The target is a bacterial PhnB-like domain-containing protein; the sequence used here may be a single domain of it. Its binding site combines strands and short helices into a largely hydrophobic surface with charged residues at the rim.

Target sequence: MTKKIYPCLWFDNNAQEAADFYCSIFKESKILSANPVVVNFELNGTKFMALNGGPKYKHTPASSYVIECENQDEIDHYWETLGQAGRYDKCGWLADKYGVSWQVVPSILGELMSDPDRAPRVTQAFLKMQKFDIETLLKA

Starting binder, a helical miniprotein of 70 residues: GPSAATLEQIDQALELDTIDDRLFALQMLHWGLAKGGRRNPGLRPDVEAVARVFREVAREAAEEDRRRRQ

Structure prediction before any mutation:
């Protein structure tokens, strides 16, 4: 079994708040351990560490986390909750209120793009989107 | 070579207002085509064309950031 790697997210002084925020959003989540400096938690089976490191470092879109969604309810849920008090960008991108970047994307996009008759219209549709709308992509 | 449809998709992404919008759109276009290309090897030239344009736009973004800091 290959040793796992896991992300460590830098926060000013609100790592516990951030971990609680993410755990309230991802159904298969839990806090593993916590102290004033480090919170270990899981999101959908993936371990994360949140670190209270002070104000020196900020998150940028240089790192992002991809959520492949099976249906519109999942897209709506993650988009609306993660983006709360954050910034919405184009084509499924958003930065949450802590500055952490996410991509909330439909898992079916690859299948749609493999069809040369559909791909141009699917592309034209999603280039106009921030939040992906699966029905619009299917009807494109 | 890439299809005419893919070249048009690239042109549409490049018409977006900001460089960040263009980067995000090109990345998503590449991601979708690359996933589709696992099942359709004929898409390889299209995936490659989008990747080239993405790298070019990313280089332009880096140059713009450097100028702003000076």
């Amino acid at each position: 079994m290959t040793k796992k790697i896991y992300p460590c997210l830098w926060f000013d002084n609100n790592a516990q708040e951030a971990a609680d925020f993410y755990c309230s959003i991802f159904k298969e989540s839990k806090i593993l351990s916590a102290n004033p400096v480090v919170v270990n938690f899981e999101l959908n089976g993936t371990k994360f560490m949140a670190l209270n490191g002070g104000p020196k470092y900020k998150h940028t879109p240089a790192s992002s986390y991809v959520i492949e969604c099976e249906n519109q309810d999942e897209i709506d849920h993650y988009w609306e909750t993660l983006g709360q008090a954050g910034r919405y960008d184009k084509c499924g991108w958003l930065a949450d209120k802590y500055g952490v970047s996410w991509q909330v994307v439909p898992s079916i996009l690859g299948e749609l793009m493999s069809d040369p008759d559909r791909a141009p219209r699917v592309t034209q549709a999603f280039l106009k989107m921030q939040k992906f709308d699966i029905e619009t992509l299917l009807k494109a | 070579g890439p299809s005419a449809a893919t070249l048009e998709q690239i042109d549409q992404a490049l018409e977006l207002d900001t460089i960040d919008d263009r980067l995000f759109a090109l990345q998503m276009l590449h991601w979708g085509l690359a996933k589709g290309g696992r099942r359709n090897p004929g898409l390889r030239p299209d995936v490659e064309a989008v990747a080239r344009v993405f790298r070019e736009v990313a280089r332009e973004a880096a140059e713009e950031d450097r100028r702003r800091r000076q």

All structures and effects on binding described here were predicted by computation, and none was measured. The binder's second helix lay across target residues including W93, V105, L109, M113 and F126, while its first helix met the target's P120 and T123. Each trial mutated the parent, the best design up to that point, and was ranked against it.

## Trial 1: A13Q and L33A

The binder's A13, in helix 1, grazed the target's L127, and L33, in helix 2, rested against the target's M113. With A13Q and L33A together, the design was far less likely to bind, by the model. It could not be placed reliably on the target. Lost hydrophobic contact at 33 or crowding at 13 could be responsible.

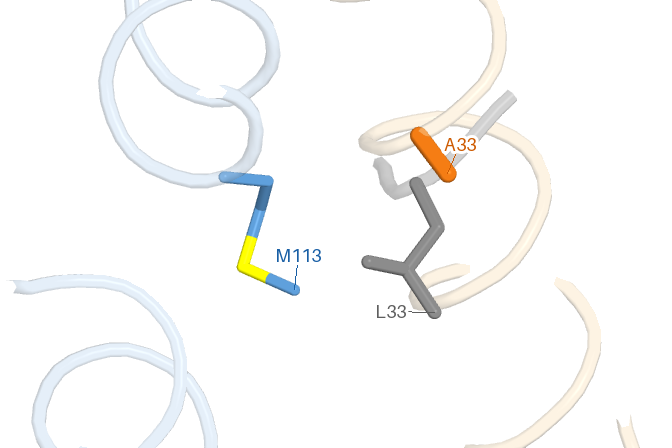
L33A beside the target's M113, with the old side chain gray, the new one orange and the target residue blue. Dashes in these pictures mark polar contacts in a single prediction; the text counts only contacts that most of the models share.

## Trial 2: D11R

D11R reversed the charge of a helix 1 residue that had no consistent contact with the target. The predicted chance of binding stayed about the same, and the parent was retained. Arginine found no partner either, which suggests that charge matters little here.

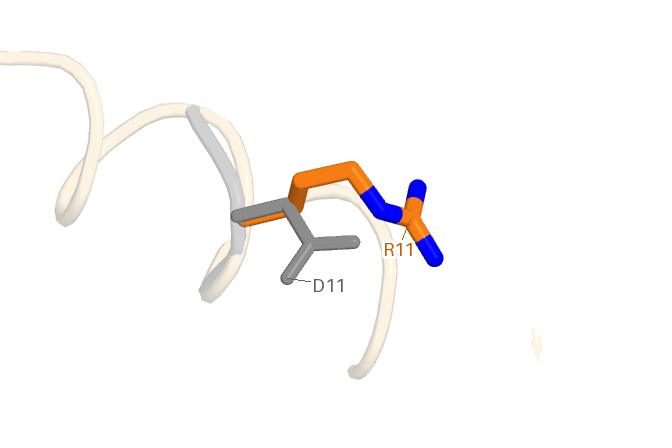
D11R, with no target residue near enough to draw.

## Trial 3: M28S

M28, in binder helix 2, sat among the target's C91, V105, L109, F126 and F132. The model rated M28S less likely to bind. No dependable binding arrangement emerged; serine, short and polar, probably left this hydrophobic pocket unfilled.

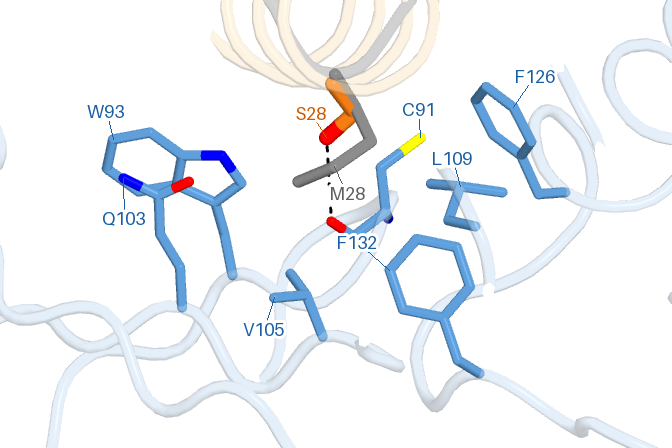
M28S among target residues including C91, V105, L109, F126 and F132.

## Trial 4: M28W

M28W replaced the same pocket methionine with tryptophan. This variant was also predicted to be less likely to bind, and its placement was uncertain. Together with the serine result, this suggests that the pocket selects for size and shape: flexible methionine can bend to fit where a rigid double ring may not.

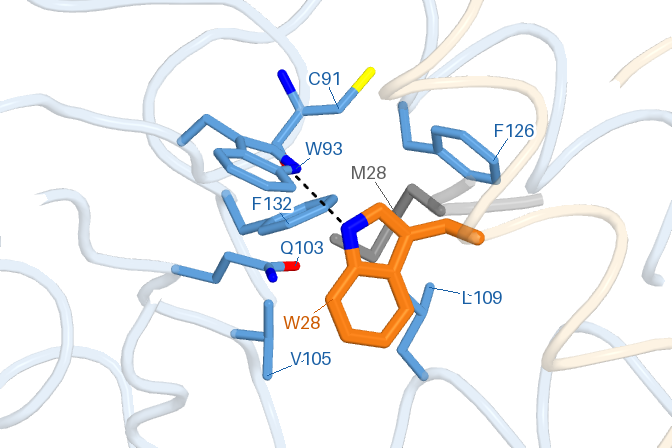
M28W with the target's C91, W93, Q103, V105, L109, F126 and F132.

## Trial 5: L29I

L29I exchanged a helix 2 leucine, which touched the target's T123, for its isomer. By the model, the variant was more likely to bind, and it became the parent. Isoleucine kept T123 and also reached the target's F126 and L127, while the binder's L43 met the target's S114. Branching closer to the backbone apparently suited the contour of this target helix.

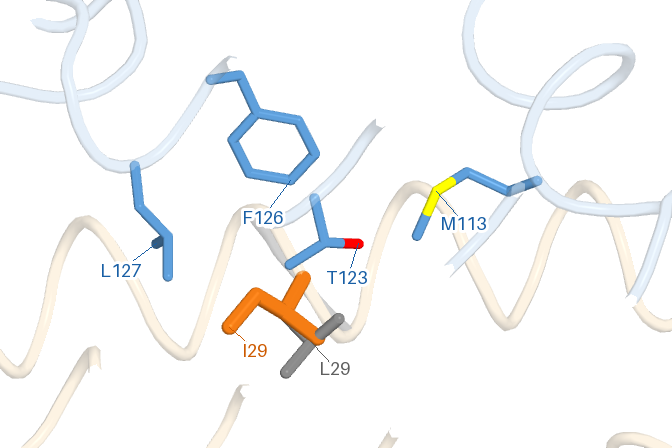
L29I with the target's M113, T123, F126 and L127.

## Trial 6: A25G

A25G removed a helix 2 methyl group that lightly touched the target's C91 and L127. The modelled likelihood of binding hardly moved, so the parent kept alanine. Glycine lay marginally against the same residues and the target's F126, implying that the methyl contributed little.

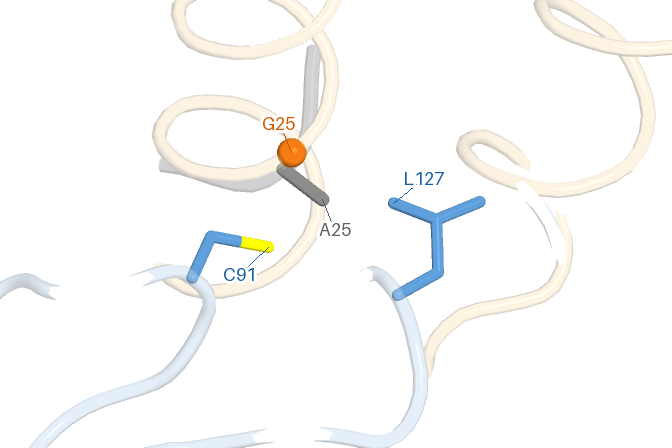
A25G near the target's C91 and L127.

## Trial 7: T6A

T6, in binder helix 1, made no lasting target contact. T6A left the design about as likely to bind in the model and was not kept. Alanine likewise stayed clear of the target. The binder's Q9 gained a hydrogen bond to the backbone of the target's A119, without evident benefit.

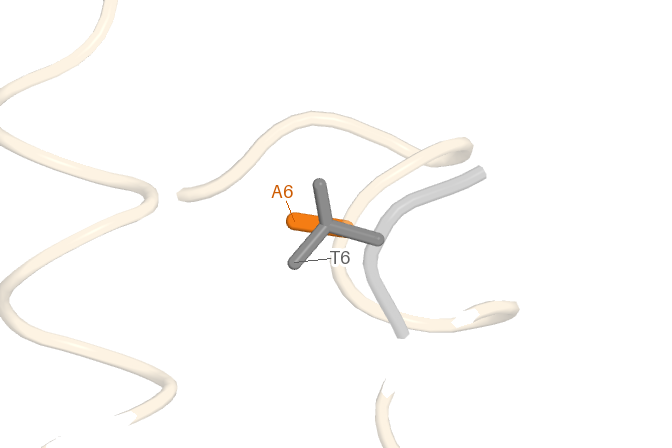
T6A, with no target residue within drawing range.

## Trial 8: I29L and G36Q

I29L restored leucine where isoleucine touched the target's T123, F126 and L127, and G36Q replaced a helix 2 glycine that skimmed the target's G110, M113 and S114. The pair made binding less likely, by the model.

Leucine now contacted only the target's M113, and glutamine lay against the target's G110, E111 and S114. Helix 1 gained contacts, but the binder's L33 lost M113 and its N40 lost a hydrogen bond to the S114 backbone. Trial 5 makes the return to leucine a probable cause; glutamine's share is unknown.

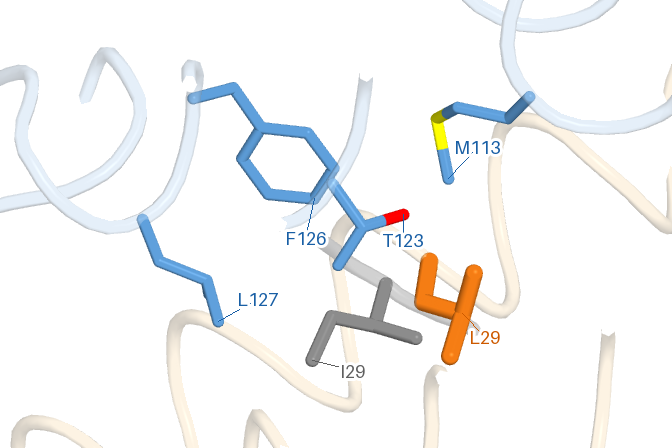
I29L with the target's M113, T123, F126 and L127.

## Trial 9: A13S and L33F

A13S changed the alanine bordering the target's L127, and L33F enlarged the leucine on the target's M113. The model judged this design far less likely to bind and gave it no reliable position. Phenylalanine may have been too bulky, or a polar residue at 13 unsuitable. As in trial 1, the two positions could not be separated.

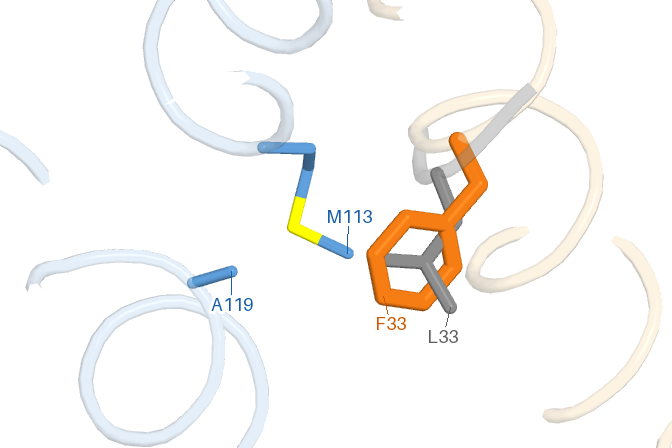
L33F near the target's M113 and A119.

## Trial 10: K35S

K35, in binder helix 2, formed a salt bridge with the target's E68. After K35S, binding was predicted to be about as likely as before, and lysine stayed. Serine lost the bridge and only brushed the target's G110. The ion pair probably added little, as is common where water competes for both charges.

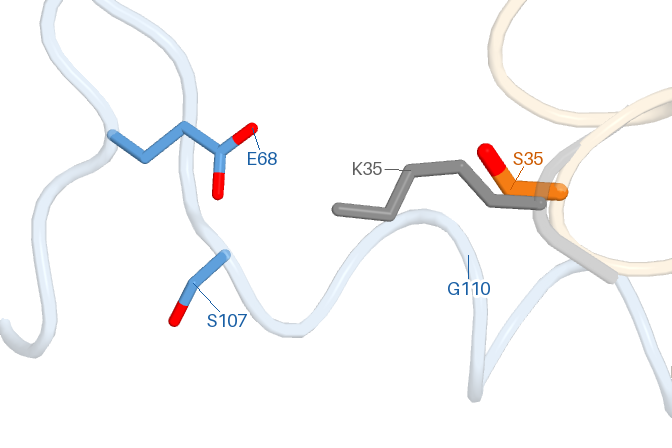
K35S with the target's E68, S107 and G110.

## Trial 11: L16M and A25G

L16M altered a binder loop residue in faint contact with the target's L127, while A25G again trimmed the alanine near the target's C91 and L127. The combination was more likely to bind, by the model, and both mutations entered the parent.

Methionine settled against the target's K90 and L127, and glycine's contacts remained slight. The binder's Q9 reached the target's A119 and its Q12 hydrogen-bonded to the backbone of the target's Q124, although its N40 lost the bond to the target's S114. Because A25G alone had been neutral, methionine's longer reach is the likelier explanation, though glycine may have made room for it.

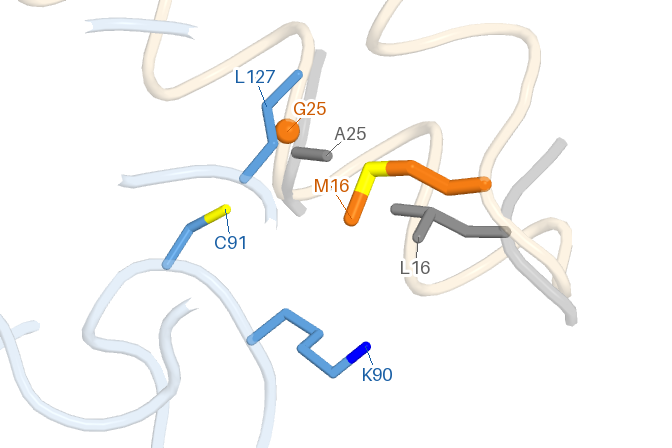
L16M and A25G with the target's K90, C91 and L127.

## Trial 12: D20R

D20R reversed a charge in helix 2 at a position with no stable target contact. The model saw no real change in the chance of binding, and the parent stood. Arginine formed a salt bridge with the target's D89 but also approached the target's R87, so attraction and repulsion may have cancelled.

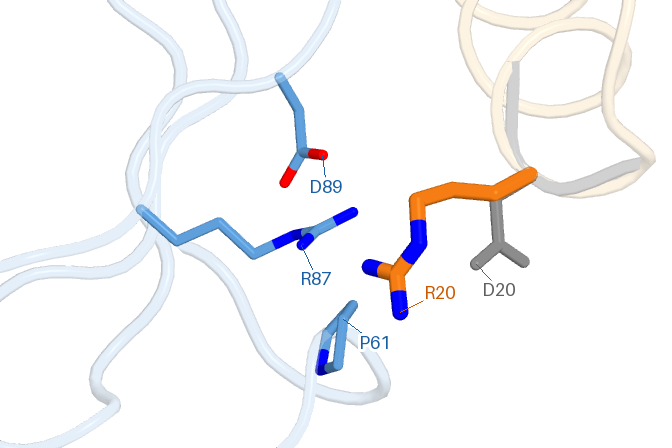
D20R with the target's P61, R87 and D89.

## Trial 13: W31F

W31, in binder helix 2, covered the target's E68, V105 and L109. W31F came out about equally likely to bind in the prediction and was not carried forward. The smaller ring retained only V105, suggesting that an aromatic contact there supplies most of what this position offers.

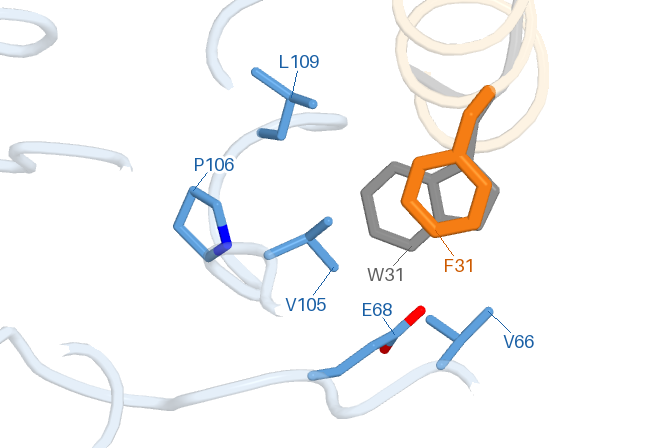
W31F with the target's V66, E68, V105, P106 and L109.

## Trial 14: G32V

G32V added a branched side chain where helix 2 passed close to the target's L109, G110 and M113. Binding became far less likely, by the model. No trustworthy complex was obtained. Glycine probably lets the binder and target helices approach closely, and valine would wedge them apart.

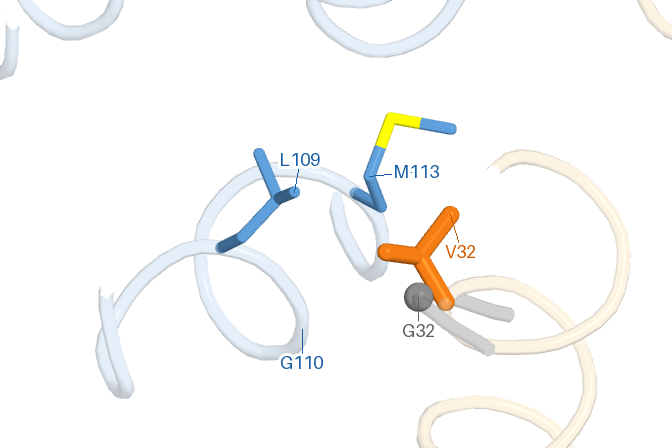
G32V facing the target's L109, G110 and M113.

## Trial 15: E8Y

E8, in binder helix 1, just reached the target's P120. E8Y made no appreciable difference to the predicted likelihood of binding and was left out. Tyrosine merely grazed the target's Q124, as might be expected of a peripheral position. Elsewhere, the binder's I29 regained contact with the target's L127, and its Q12 lost the hydrogen bond to Q124.

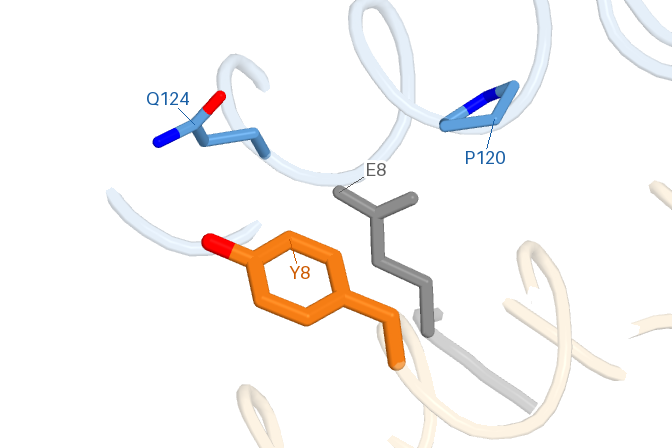
E8Y near the target's P120 and Q124.

## Trial 16: F24R

F24R put arginine in place of a helix 2 phenylalanine that lay against the target's P61, D89 and W93. The model found the variant more likely to bind, making it the new parent.

Arginine still leaned on D89 and W93 and added a salt bridge to D89. The binder's A5 gained contact with the target's P116, and its E8 and Q12 with the target's P120, while its M16 left the target's K90. Arginine seems to suit this mixed patch because it can lie along an aromatic ring while pairing with a carboxylate.

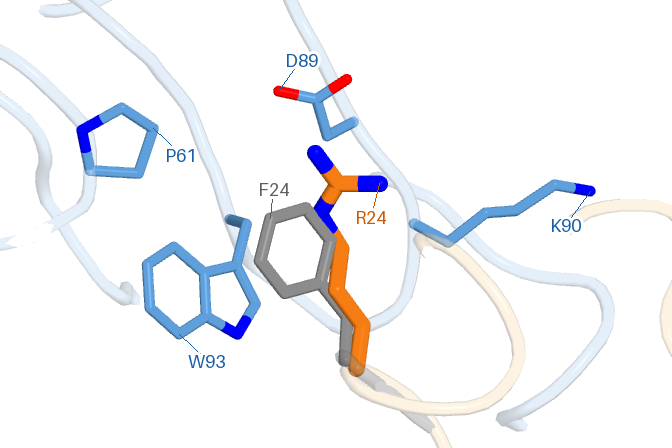
F24R with the target's P61, D89, K90 and W93.

## Trial 17: E8M and I29W

In this parent, E8 rested on the target's P120, and I29 on the target's M113, T123 and F126. A design carrying E8M and I29W was far less likely to bind, according to the model.

Methionine made no persistent contact. Tryptophan kept T123 and F126 and hydrogen-bonded to T123, but lost M113. Among other shifts, the binder's Q9 lost its own bond to T123, and its A5 left the target's P116. The large ring may have displaced helix 1. The tolerance of tyrosine at 8 points toward I29W, although neither mutation was tried alone.

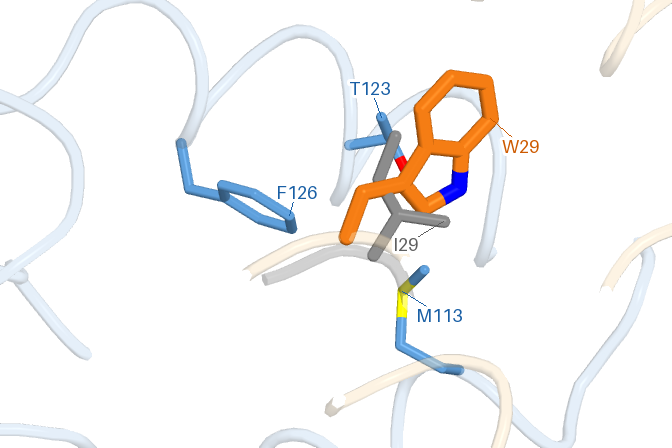
I29W with the target's M113, T123 and F126.

## Trial 18: R24Y

R24Y replaced the arginine that touched the target's W93 and paired with its D89. The predicted chance of binding fell. Tyrosine contacted both residues but could not form the salt bridge. The binder's M16 regained the target's K90, while its A5 and I29 lost the target's P116 and M113, respectively. Both aromatic residues tried at 24 ranked below arginine, which supports a role for the positive charge.

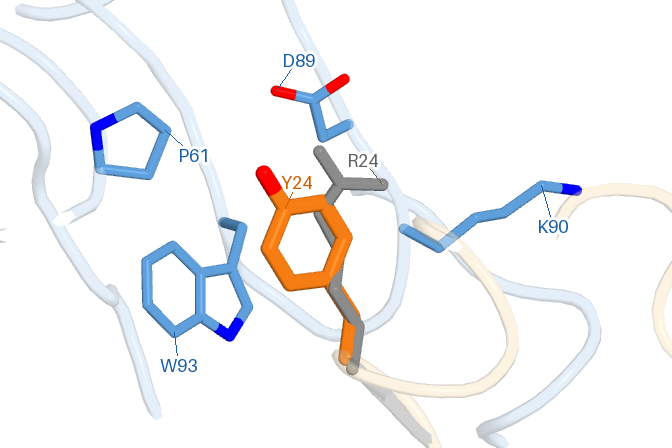
R24Y with the target's P61, D89, K90 and W93.

## Trial 19: D21E and Q27R

In helix 2, D21E lengthened an aspartate touching the target's K90, and Q27R replaced a glutamine that lay on the target's W93 and hydrogen-bonded to its W93 and Q103. By the model, the result was far less likely to bind.

Glutamate gained a salt bridge with K90, while arginine kept the Q103 bond but lost W93 entirely. Losing glutamine's close polar fit plausibly outweighed the new ion pair, though the mutations were not tested separately.

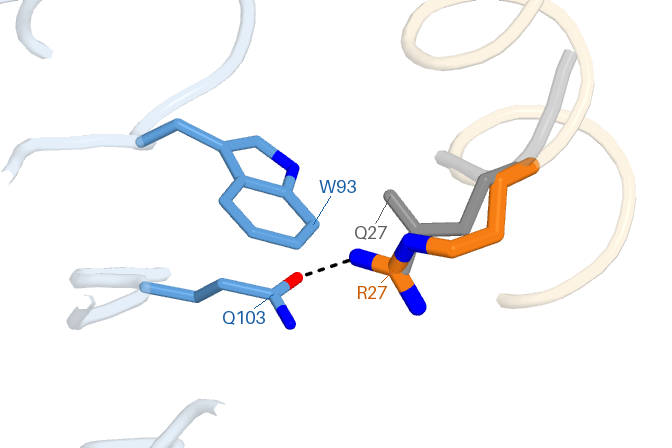
Q27R with the target's W93 and Q103.

## The best design and what the target favors

The best design came from trial 16 and carried L16M, F24R, A25G and L29I. By the model, it was far more likely to bind than the start, and its interface was predicted with confidence.

Final sequence: GPSAATLEQIDQALEMDTIDDRLRGLQMIHWGLAKGGRRNPGLRPDVEAVARVFREVAREAAEEDRRRRQ

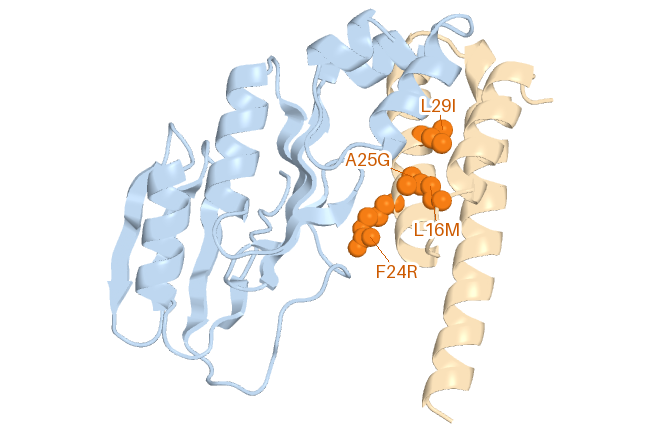
The final complex, with the target pale blue, the binder pale orange and side chains that differ from the start as orange spheres.

The predictions favor a binder whose second helix brings closely fitted hydrophobic side chains to the site: methionine at 28 for the pocket around the target's V105, L109 and F126, and isoleucine at 29 against the target's T123 and F126. Glycine at 32 appears to permit close approach, and either tryptophan or phenylalanine serves at 31. In the loop, methionine at 16, accompanied by glycine at 25, extends the contact to the target's L127.

Around the target's W93, they favor specific polar partners: arginine at binder position 24 to pair with the target's D89, and probably glutamine at 27 to bond with the target's W93 and Q103. The case for that glutamine, like that for alanine at 13 and leucine at 33, rests only on paired mutations.

The predictions argue against a small polar residue or a bulky ring at 28, added bulk at 32, an aromatic replacement for arginine at 24 and, less certainly, tryptophan at 29. The substitutions tried singly at binder positions 6, 8, 11, 20 and 35 mattered little, even when a salt bridge was made or broken, so a charge pair seems worthwhile mainly where the side chain also fits its surroundings.